A nanobody against Holliday junction resolvase

The starting design is a nanobody that meets its target, a Holliday junction resolvase, with all three CDR loops. CDR1 lies along the edge of a strand, CDR2 reaches an acidic helix, and CDR3 spans a loop and an arginine-rich helix. All structures and binding outcomes here are computational predictions, and none has been measured.

Target: MNEYEFPNELEVDVERPAKEFAKKRGWFVVKLMRCDIDSMPDDLFHRRGVTMYIEFKRPGEQPSKKQRSRHRELRAHGIPVHVCDNLDTAYDLLA

Starting nanobody: QVQLQESGGGLVQAGGSLRLSCAASERISLFAFMGWFRQAPGREREFLAQITTRSGRTYYAESVKDRTTISRDNAKNTVYLEMNNLNADDTGIYFCAAYAYDSRYNDDPVDYWGQGTQVTVSS

Predicted starting complex, target first:
């Protein structure tokens, strides 16, 4: 019984296991708690000079138009931004 | 900002091979996936192949997987499509695409499209 792992979106999607995997693979993982800019992805991953954002979604859930616009802005500044709604994709990105 | 440029299209004989390149204006690791689609006249755009930019894992549409290869070269910011044993049904405009969301699971995954390159298969 997982008394200390109460359900939130992580129990039904990829975020929590992906971040645990990332830490084991040497990623420095940061969650942004507050931003003054709308629709920023809030999970940052750093390793060996690589920084990327991952927007986690529930299985089958797509990013909103506003999120996609923000992702394009970030990429225009050279920042990788990915969307993950399954663990297979997350493990591929973080391996 | 991100731009994709296809090359390698043109006239090909039936039974021949198609070899396309897609050069990205930025490093392809900005996206999780790159892929190829095509559109025949009067038809909807159809998925052909995709590749994960970090690991190189590939996925193909069932109708073409036996004769199609997608590959990438991250150092050149380029993705390639090879397709063999062409027939008239392969005629169309071929598009390179870059996206963050896996096309296998979603209706509209593409964030950036190339301009397209015409491929015409003659008999």
């Amino acid at each position: 019984m997982n008394e200390y792992e109460f359900p939130n979106e992580l129990e039904v999607d990829v975020e929590r296991p992906a971040k645990e995997f990332a830490k084991k693979r040497g990623w420095f993982v940061v969650k942004l708690m507050r931003c003054d800019i709308d629709s920023m992805p809030d999970d940052l991953f750093h390793r060996r000079g690589v920084t990327m954002y991952i927007e986690f979604k529930r299985p089958g859930e797509q990013p909103s138009k506003k999120q996609r616009s923000r992702h394009r802005e970030l990429r225009a500044h050279g920042i990788p931004v990915h969307v993950c709604d399954n663990l297979d994709t997350a493990y591929d990105l973080l391996a | 900002q991100v731009q994709l440029q296809e090359s390698g299209g043109g006239l090909v004989q039936a039974g021949g091979s198609l070899r396309l390149s897609c050069a990205a204006s930025e490093r392809i690791s900005l996206f999780a996936f790159m892929g190829w689609f095509r559109q025949a006249p009067g038809r909807e755009r159809e998925f052909l192949a995709q590749i994960t930019t970090r690991s190189g894992r590939t996925y193909y549409a069932e109708s073409v997987k036996d004769r199609t290869t997608i590959s990438r070269d991250n150092a050149k910011n380029t993705v390639y499509l090879e397709m063999n044993n062409l027939n008239a049904d392969d005629t169309g405009i071929y598009f390179c695409a870059a996206y963050a969301y896996d096309s296998r699971y979603n209706d509209d995954p593409v964030d950036y499209w190339g301009q397209g390159t015409q491929v015409t298969v003659s008999s």

Numbering runs sequentially along each chain rather than following an antibody scheme. Each round makes replacements in the template, the best nanobody so far, and they are carried forward only when the variant takes its place.

Nanobody Val110 hydrogen-bonds through its backbone to target Arg68, and Tyr112 rests against target Arg72 and Arg75. Does predicted binding survive V110E/Y112E intact? No, it weakens, and the complex cannot be modelled reliably. Glutamates might seem suited to arginines, but added charge may not make up for a lost ring.

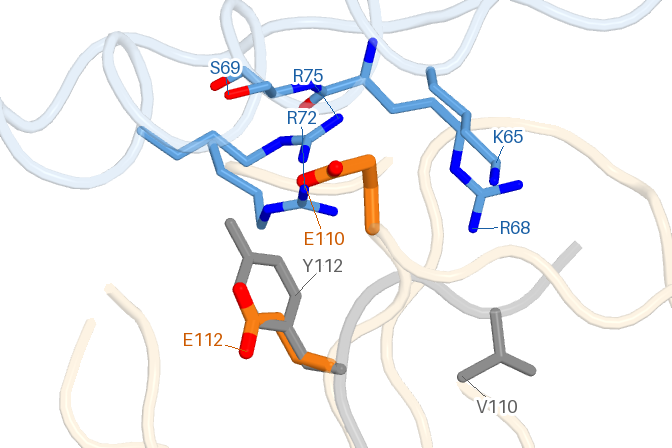
V110E/Y112E overlaid on the template's pose near target Arg68, Arg72 and Arg75, with old side chains gray, new ones orange and target residues blue. Dashes in these pictures mark polar contacts in a single prediction; the text counts only contacts that most of the models share.

In CDR2, Arg54 contacts target Leu93 but sits near the like-charged Arg47. In CDR3, Tyr101 touches target residues 61 to 63 and Val83, and hydrogen-bonds to Glu61 and Asp85. Would one anticipate R54Y/Y101A to bind less well than the template? No, better binding is predicted, and this becomes the template. Tyr54 meets target Met52, His82 and Leu93, hydrogen-bonding to His82, while Ala101 keeps only Val83. Nanobody Asp111 gains a salt bridge to target Arg75. These gains may offset the lost contacts, though neither replacement can be credited alone.

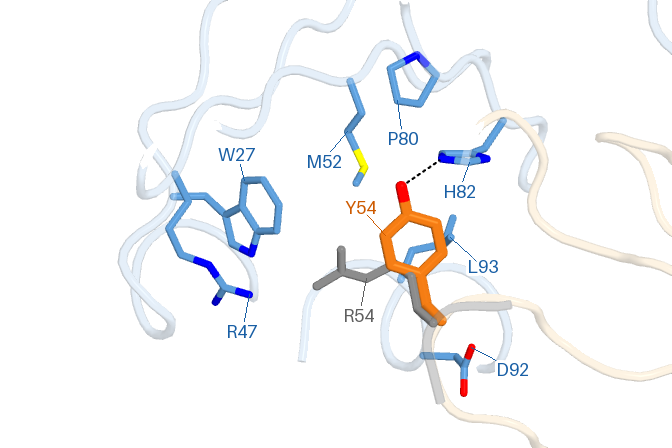
R54Y among target Arg47, Met52, His82 and Leu93.

Nanobody Thr52 hydrogen-bonds to target Asp92, Tyr54 lies against Met52, His82 and Leu93, and Ala101 touches Val83. Is T52R/Y54T/A101F predicted to bind less or more avidly than the template? Less avidly. Arg52 forms a salt bridge with target Asp92 and Phe101 makes broad contact, but Thr54 has no lasting partner. CDR1 also loses backbone bonds to target Val81 and His82, and together the losses seem to outweigh the gains.

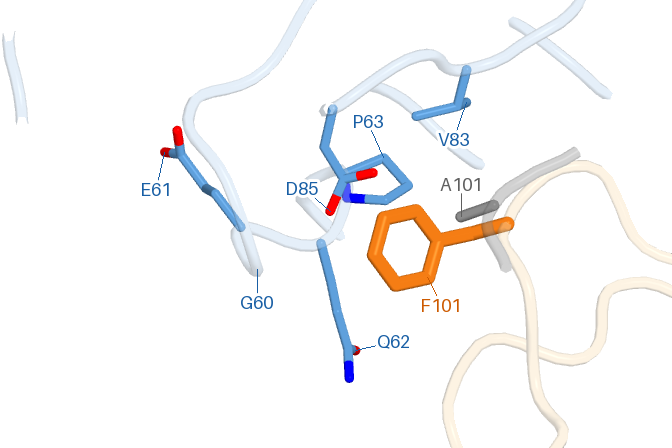
A101F beside target Gln62, Pro63, Val83 and Asp85.

Nanobody Arg27 hydrogen-bonds to the backbone of target Gly78, while Asn106 grazes Gln62. True or false: R27S/N106L would be expected to outperform the template. False, it is predicted to underperform badly, with no dependable placement. Serine may be too short to reach Gly78, though the leucine could share the blame.

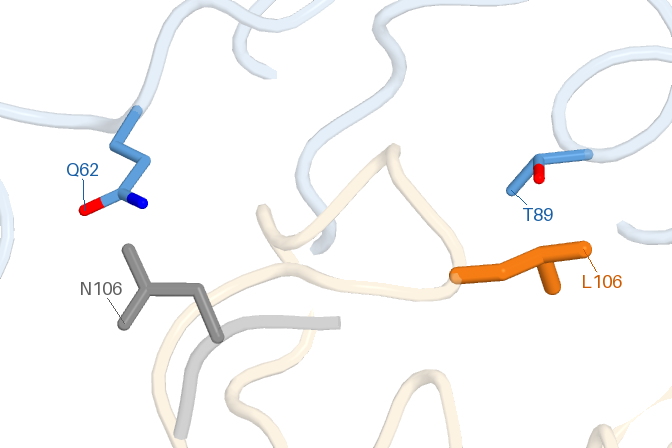
N106L overlaid on the template's pose near target Gln62 and Thr89.

Nanobody Ala32 and Tyr54 both contact target His82, as does Ala100, whose backbone pairs with Val83. Does modelled binding survive A32K/Y54N/A100N intact? No, it weakens greatly, and the binding position becomes uncertain. Enlarging both alanines plausibly crowds the strand, while asparagine at 54 offers less nonpolar surface.

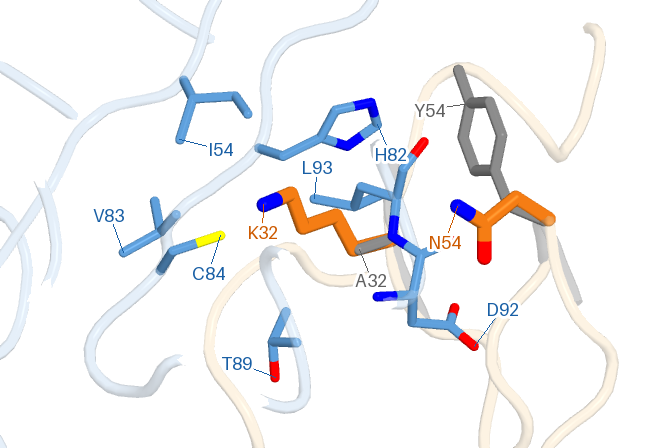
Y54N and A32K overlaid on the template's pose around target His82 and Leu93.

Nanobody Phe31 brushes target Arg75, Val81 and His82, and Ser55 hydrogen-bonds to Asp92. Would one anticipate F31N/S55N to bind less well than the template? Yes, much weaker binding is predicted, and no trustworthy complex emerges. Such light contacts hardly explain this, although Phe31 might support the shape of CDR1.

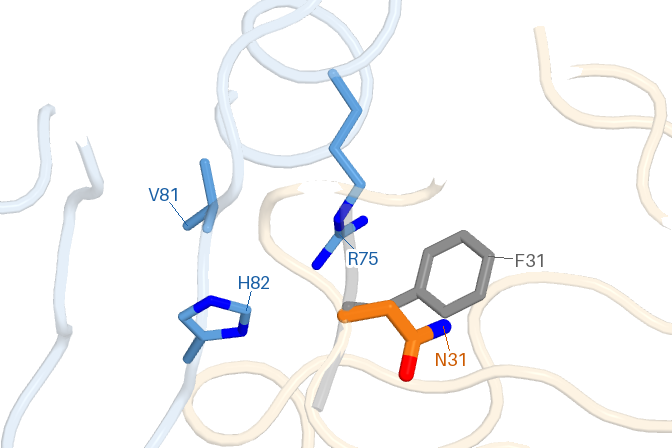
F31N overlaid on the template's pose near target Arg75, Val81 and His82.

Nanobody Leu30 nestles among target Arg75, Gly78, Ile79 and Pro80, with backbone bonds to Arg75 and Val81, while Ala100 lies against His82 and Val83. Is L30A/A100K predicted to bind less or more avidly than the template? Far less avidly. The nanobody sits differently, with Ala30 lacking stable contact and Lys100 bonding to target His82 through its backbone. Shrinking an anchor while enlarging a close-fitting residue probably undoes the original fit.

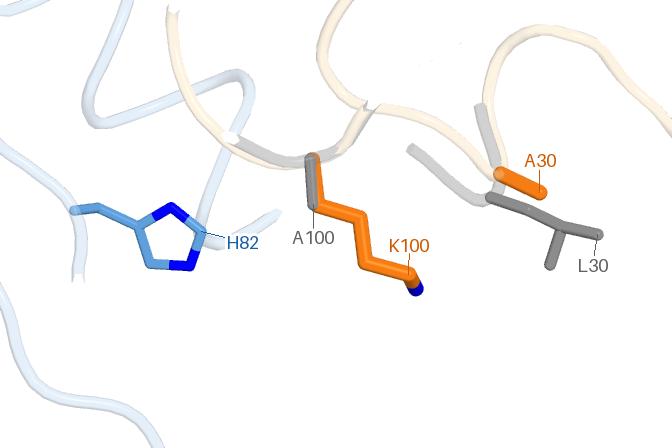
L30A/A100K near target His82, with the template overlaid on the new pose.

Nanobody Arg57 forms a salt bridge with target Asp88, and Pro109 touches Gln62. True or false: R57Y/P109K would be expected to outperform the template. False, it is predicted to underperform. Tyr57 meets target Asp92 and Ala95, and Lys109 forms a salt bridge with Asp85. However, the Asp88 bridge goes, as do both backbone bonds of nanobody Leu30, so new contacts may come at the cost of CDR1's fit.

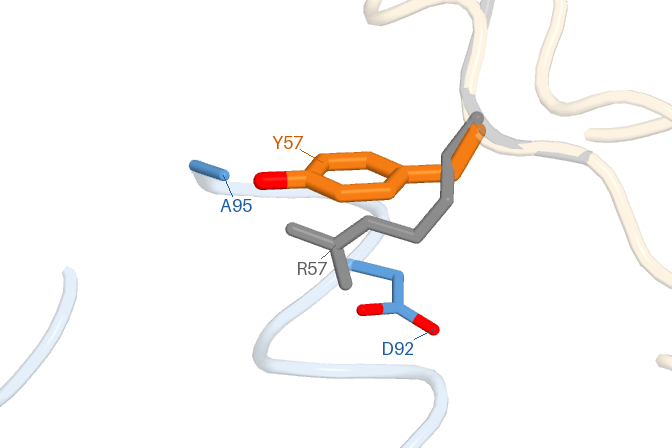
R57Y near target Asp92 and Ala95, with the template overlaid on the new pose.

Nanobody Ser29 skims target Pro80 and His82, Leu30 sits between Arg75 and Pro80, and the Asp108 backbone bonds to Arg68. Does predicted binding survive S29M/L30V/D108Q intact? No, it weakens sharply, leaving the arrangement in doubt. Valine's shorter reach and the loss of an acid near a basic helix are both possible causes.

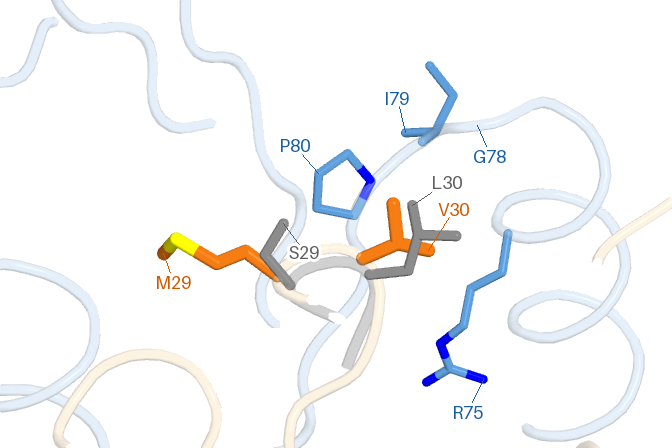
L30V and S29M beside target Arg75, Gly78, Ile79 and Pro80.

Nanobody Phe31 lightly meets target Arg75, Arg57 pairs with Asp88, and Ala100 lies against the strand at Val83. Would one anticipate F31Y/R57S/A100S to bind less well than the template? Yes, far weaker binding is anticipated, with no reliable modelled position. Serine at 57 cannot keep the salt bridge, but the two added hydroxyls may also matter.

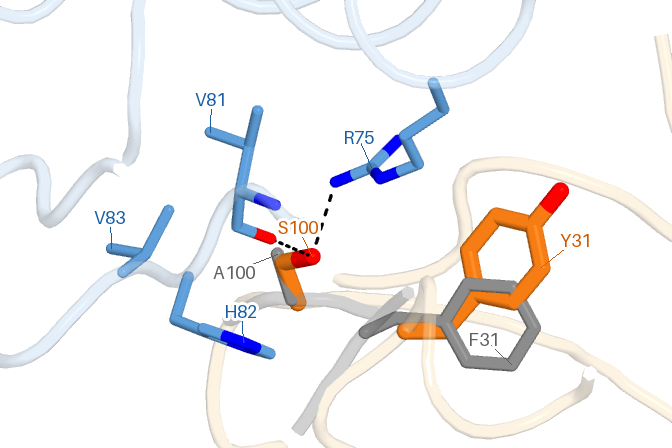
A100S and F31Y near target Arg75, Val81, His82 and Val83.

Nanobody Leu30 contacts target Gly78 through Pro80, while Tyr54 covers Met52, His82 and Leu93. Is L30W/Y54G predicted to bind less or more avidly than the template? Much less avidly, and the model cannot place it with confidence. Tryptophan may be too bulky for the leucine's niche, and glycine removes all side-chain contact at 54.

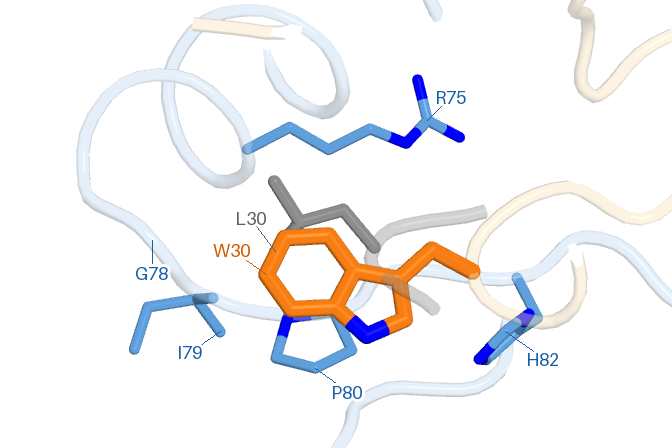
L30W near target Arg75, Ile79, Pro80 and His82.

Nanobody Phe31 and Ala100 both lie near target His82, while Tyr105 has no consistent target partner. True or false: F31Y/A100S/Y105N would be expected to outperform the template. False, it is predicted to underperform. Tyr31 meets target Arg75, Ser100 adds hydrogen bonds to Arg75 and Val81, and Asn105 bonds to Asp85. Yet nanobody Leu30 loses its packing with Arg75 and its bond to Val81. The drop is smaller than with F31Y/R57S/A100S, suggesting that keeping Arg57, adding Asn105, or both soften it.

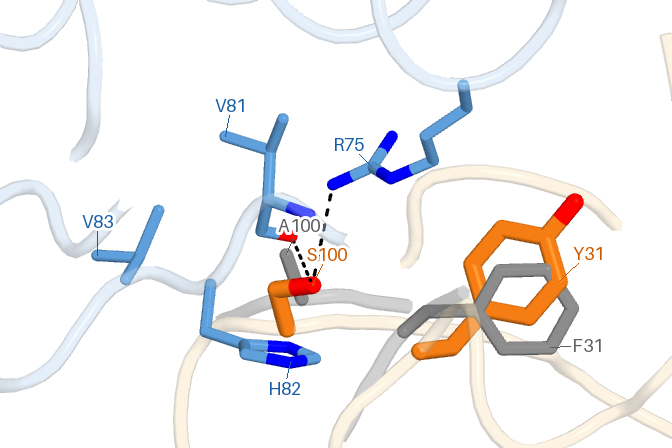
A100S and F31Y beside target Arg75, Val81, His82 and Val83.

Nanobody Tyr54 hydrogen-bonds to target His82, Ala100 fits against His82 and Val83, and Pro109 touches Gln62. Does modelled binding survive Y54F/A100L/P109S intact? No, it weakens greatly, and no credible arrangement is found. Leucine may be too large where the two backbones pair, though the lost hydroxyl and proline could contribute.

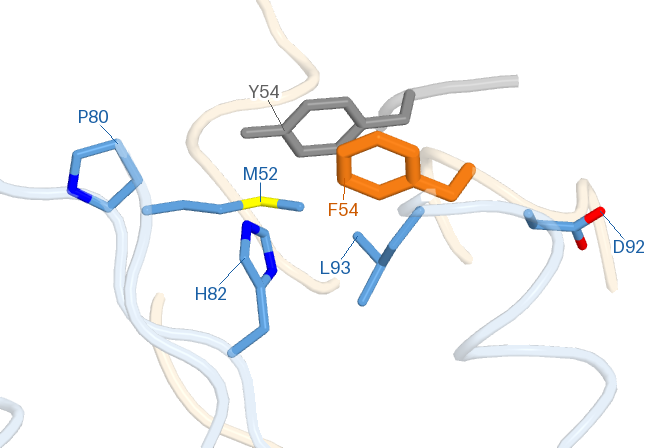
Y54F near target Met52, His82 and Leu93.

Nanobody Leu30 touches four target residues, Arg75, Gly78, Ile79 and Pro80. Would one anticipate L30I alone to bind less well than the template? Yes, weaker binding is predicted. Ile30 keeps target Arg75 and Pro80 but loses Gly78, Ile79 and the backbone bond to Val81. The two side chains are isomers, so shape is the likely cause: isoleucine branches closer to the backbone.

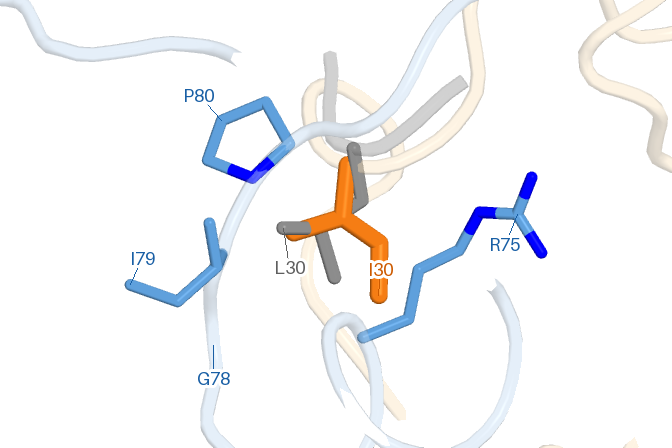
L30I beside target Arg75, Gly78, Ile79 and Pro80.

Nanobody Phe31 grazes target Arg75, while Tyr112 lies against Arg72 and Arg75 and hydrogen-bonds to the latter. Is F31W/Y112R predicted to bind less or more avidly than the template? Far less avidly. Trp31 meets target Arg75, but Arg112 finds no lasting contact. Losing the ring and placing a positive charge beside arginines probably both hurt, although the tryptophan's part is unknown.

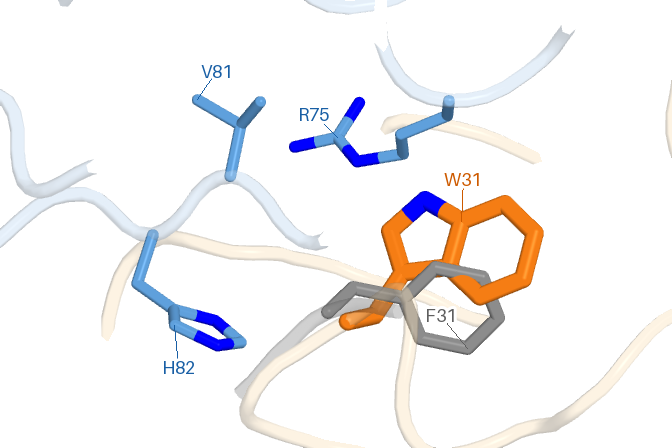
F31W near target Arg75, Val81 and His82.

Nanobody Ser29 brushes target Pro80 and His82, and Tyr54 hydrogen-bonds to His82. True or false: S29Q/Y54F would be expected to outperform the template. False, the two are predicted to roughly tie, so the template stays. Gln29 remains peripheral, and Phe54 keeps contact with target His82 and Leu93. CDR3 trades some contacts for new ones at target Asp85 and Asn86. The hydroxyl seems dispensable, which shifts suspicion in Y54F/A100L/P109S toward the other two replacements.

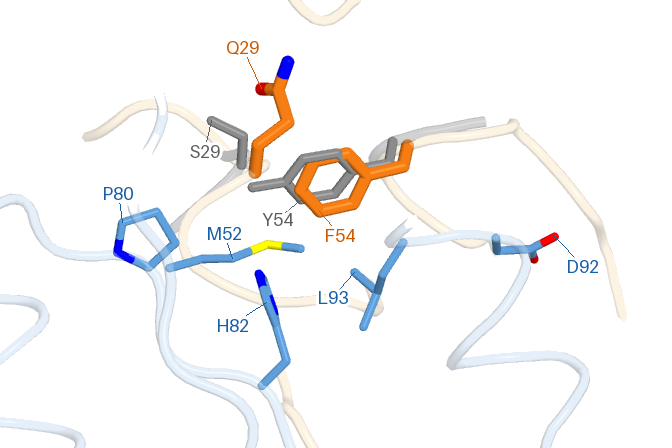
Y54F and S29Q near target Pro80, His82 and Leu93.

Nanobody Thr52 hydrogen-bonds to target Asp92, Tyr54 contacts Met52, His82 and Leu93, and Pro109 touches Gln62. Does predicted binding survive T52V/Y54R/P109L intact? Yes, and it improves, giving a new template. Val52 still touches target Asp92, and the restored Arg54 meets Trp27 and bonds to the Leu93 backbone, despite nearby Arg47. Leu109 keeps target Gln62 and, having the backbone NH that proline lacks, may be better suited to this spot, where it adds a backbone bond to Arg68. These gains apparently outweigh the loss of both backbone bonds of nanobody Leu30, but the credit cannot be divided.

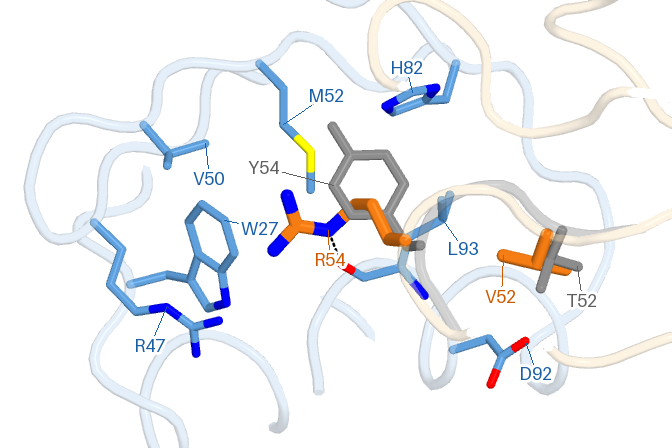
Y54R and T52V among target Trp27, Arg47, Asp92 and Leu93.

Nanobody Ala101 now touches target Pro63 and Val83. Would one anticipate A101Y to bind less well than the template? No, better binding is predicted, and the replacement is kept. Tyr101 spreads over target Gln62, Pro63, Val83 and Asp85, hydrogen-bonding to Asp85, and nanobody Leu30 regains its backbone bond to Arg75. The ring and hydroxyl likely suit this mixed surface, so the earlier gain with R54Y/Y101A may have come despite the alanine.

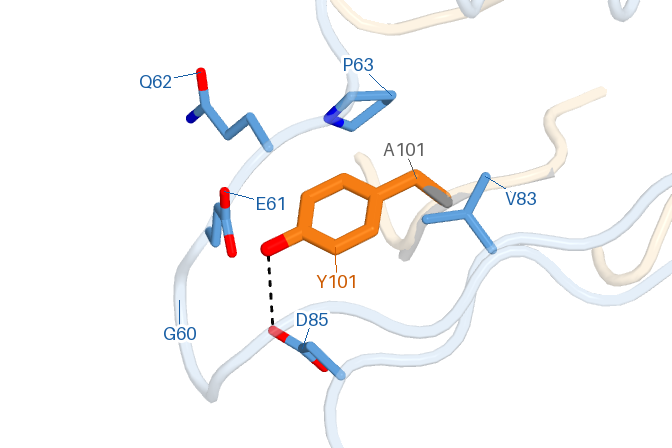
A101Y beside target Gln62, Pro63, Val83 and Asp85.

This last variant is the best overall, with a confidently modelled interface and far better predicted binding than the start. Since positions 54 and 101 have reverted, it differs from the start only by T52V/P109L.

Final nanobody: QVQLQESGGGLVQAGGSLRLSCAASERISLFAFMGWFRQAPGREREFLAQIVTRSGRTYYAESVKDRTTISRDNAKNTVYLEMNNLNADDTGIYFCAAYAYDSRYNDDLVDYWGQGTQVTVSS

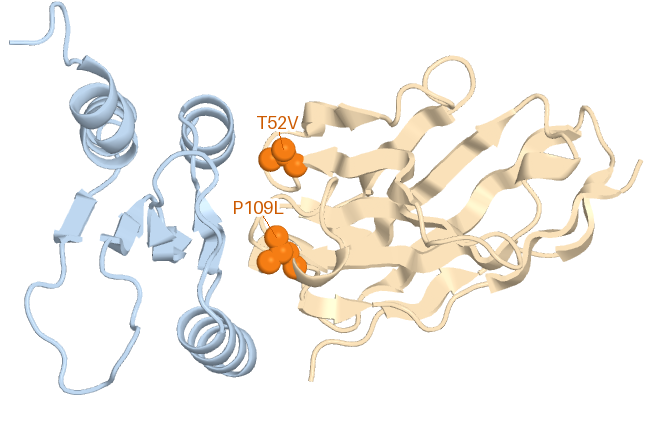
The whole final complex, with the target pale blue, the nanobody pale orange and the side chains changed by T52V/P109L as orange spheres.

The predictions favor a nanobody with leucine at 30, fitted against target Gly78 to Pro80, and alanines at 32 and 100, where its backbone bonds to target His82 and Val83. They favor tyrosine at 101, reaching target Asp85, and Asp111 and Tyr112 against the arginine-rich helix. In CDR2, they favor a large side chain at 54, arginine or an aromatic ring, over target Leu93, and arginine at 57 near target Asp88 and Asp92. Valine at 52 and leucine at 109 are favored as a pair.

The predictions argue against reshaping Leu30, enlarging either alanine, shrinking position 54, replacing Phe31 or putting a charge at 112. Only L30I and A101Y were tested singly, so the other preferences are less certain. Extra salt bridges and hydrogen bonds repeatedly accompany weaker predicted binding, suggesting that they matter less than a close overall fit.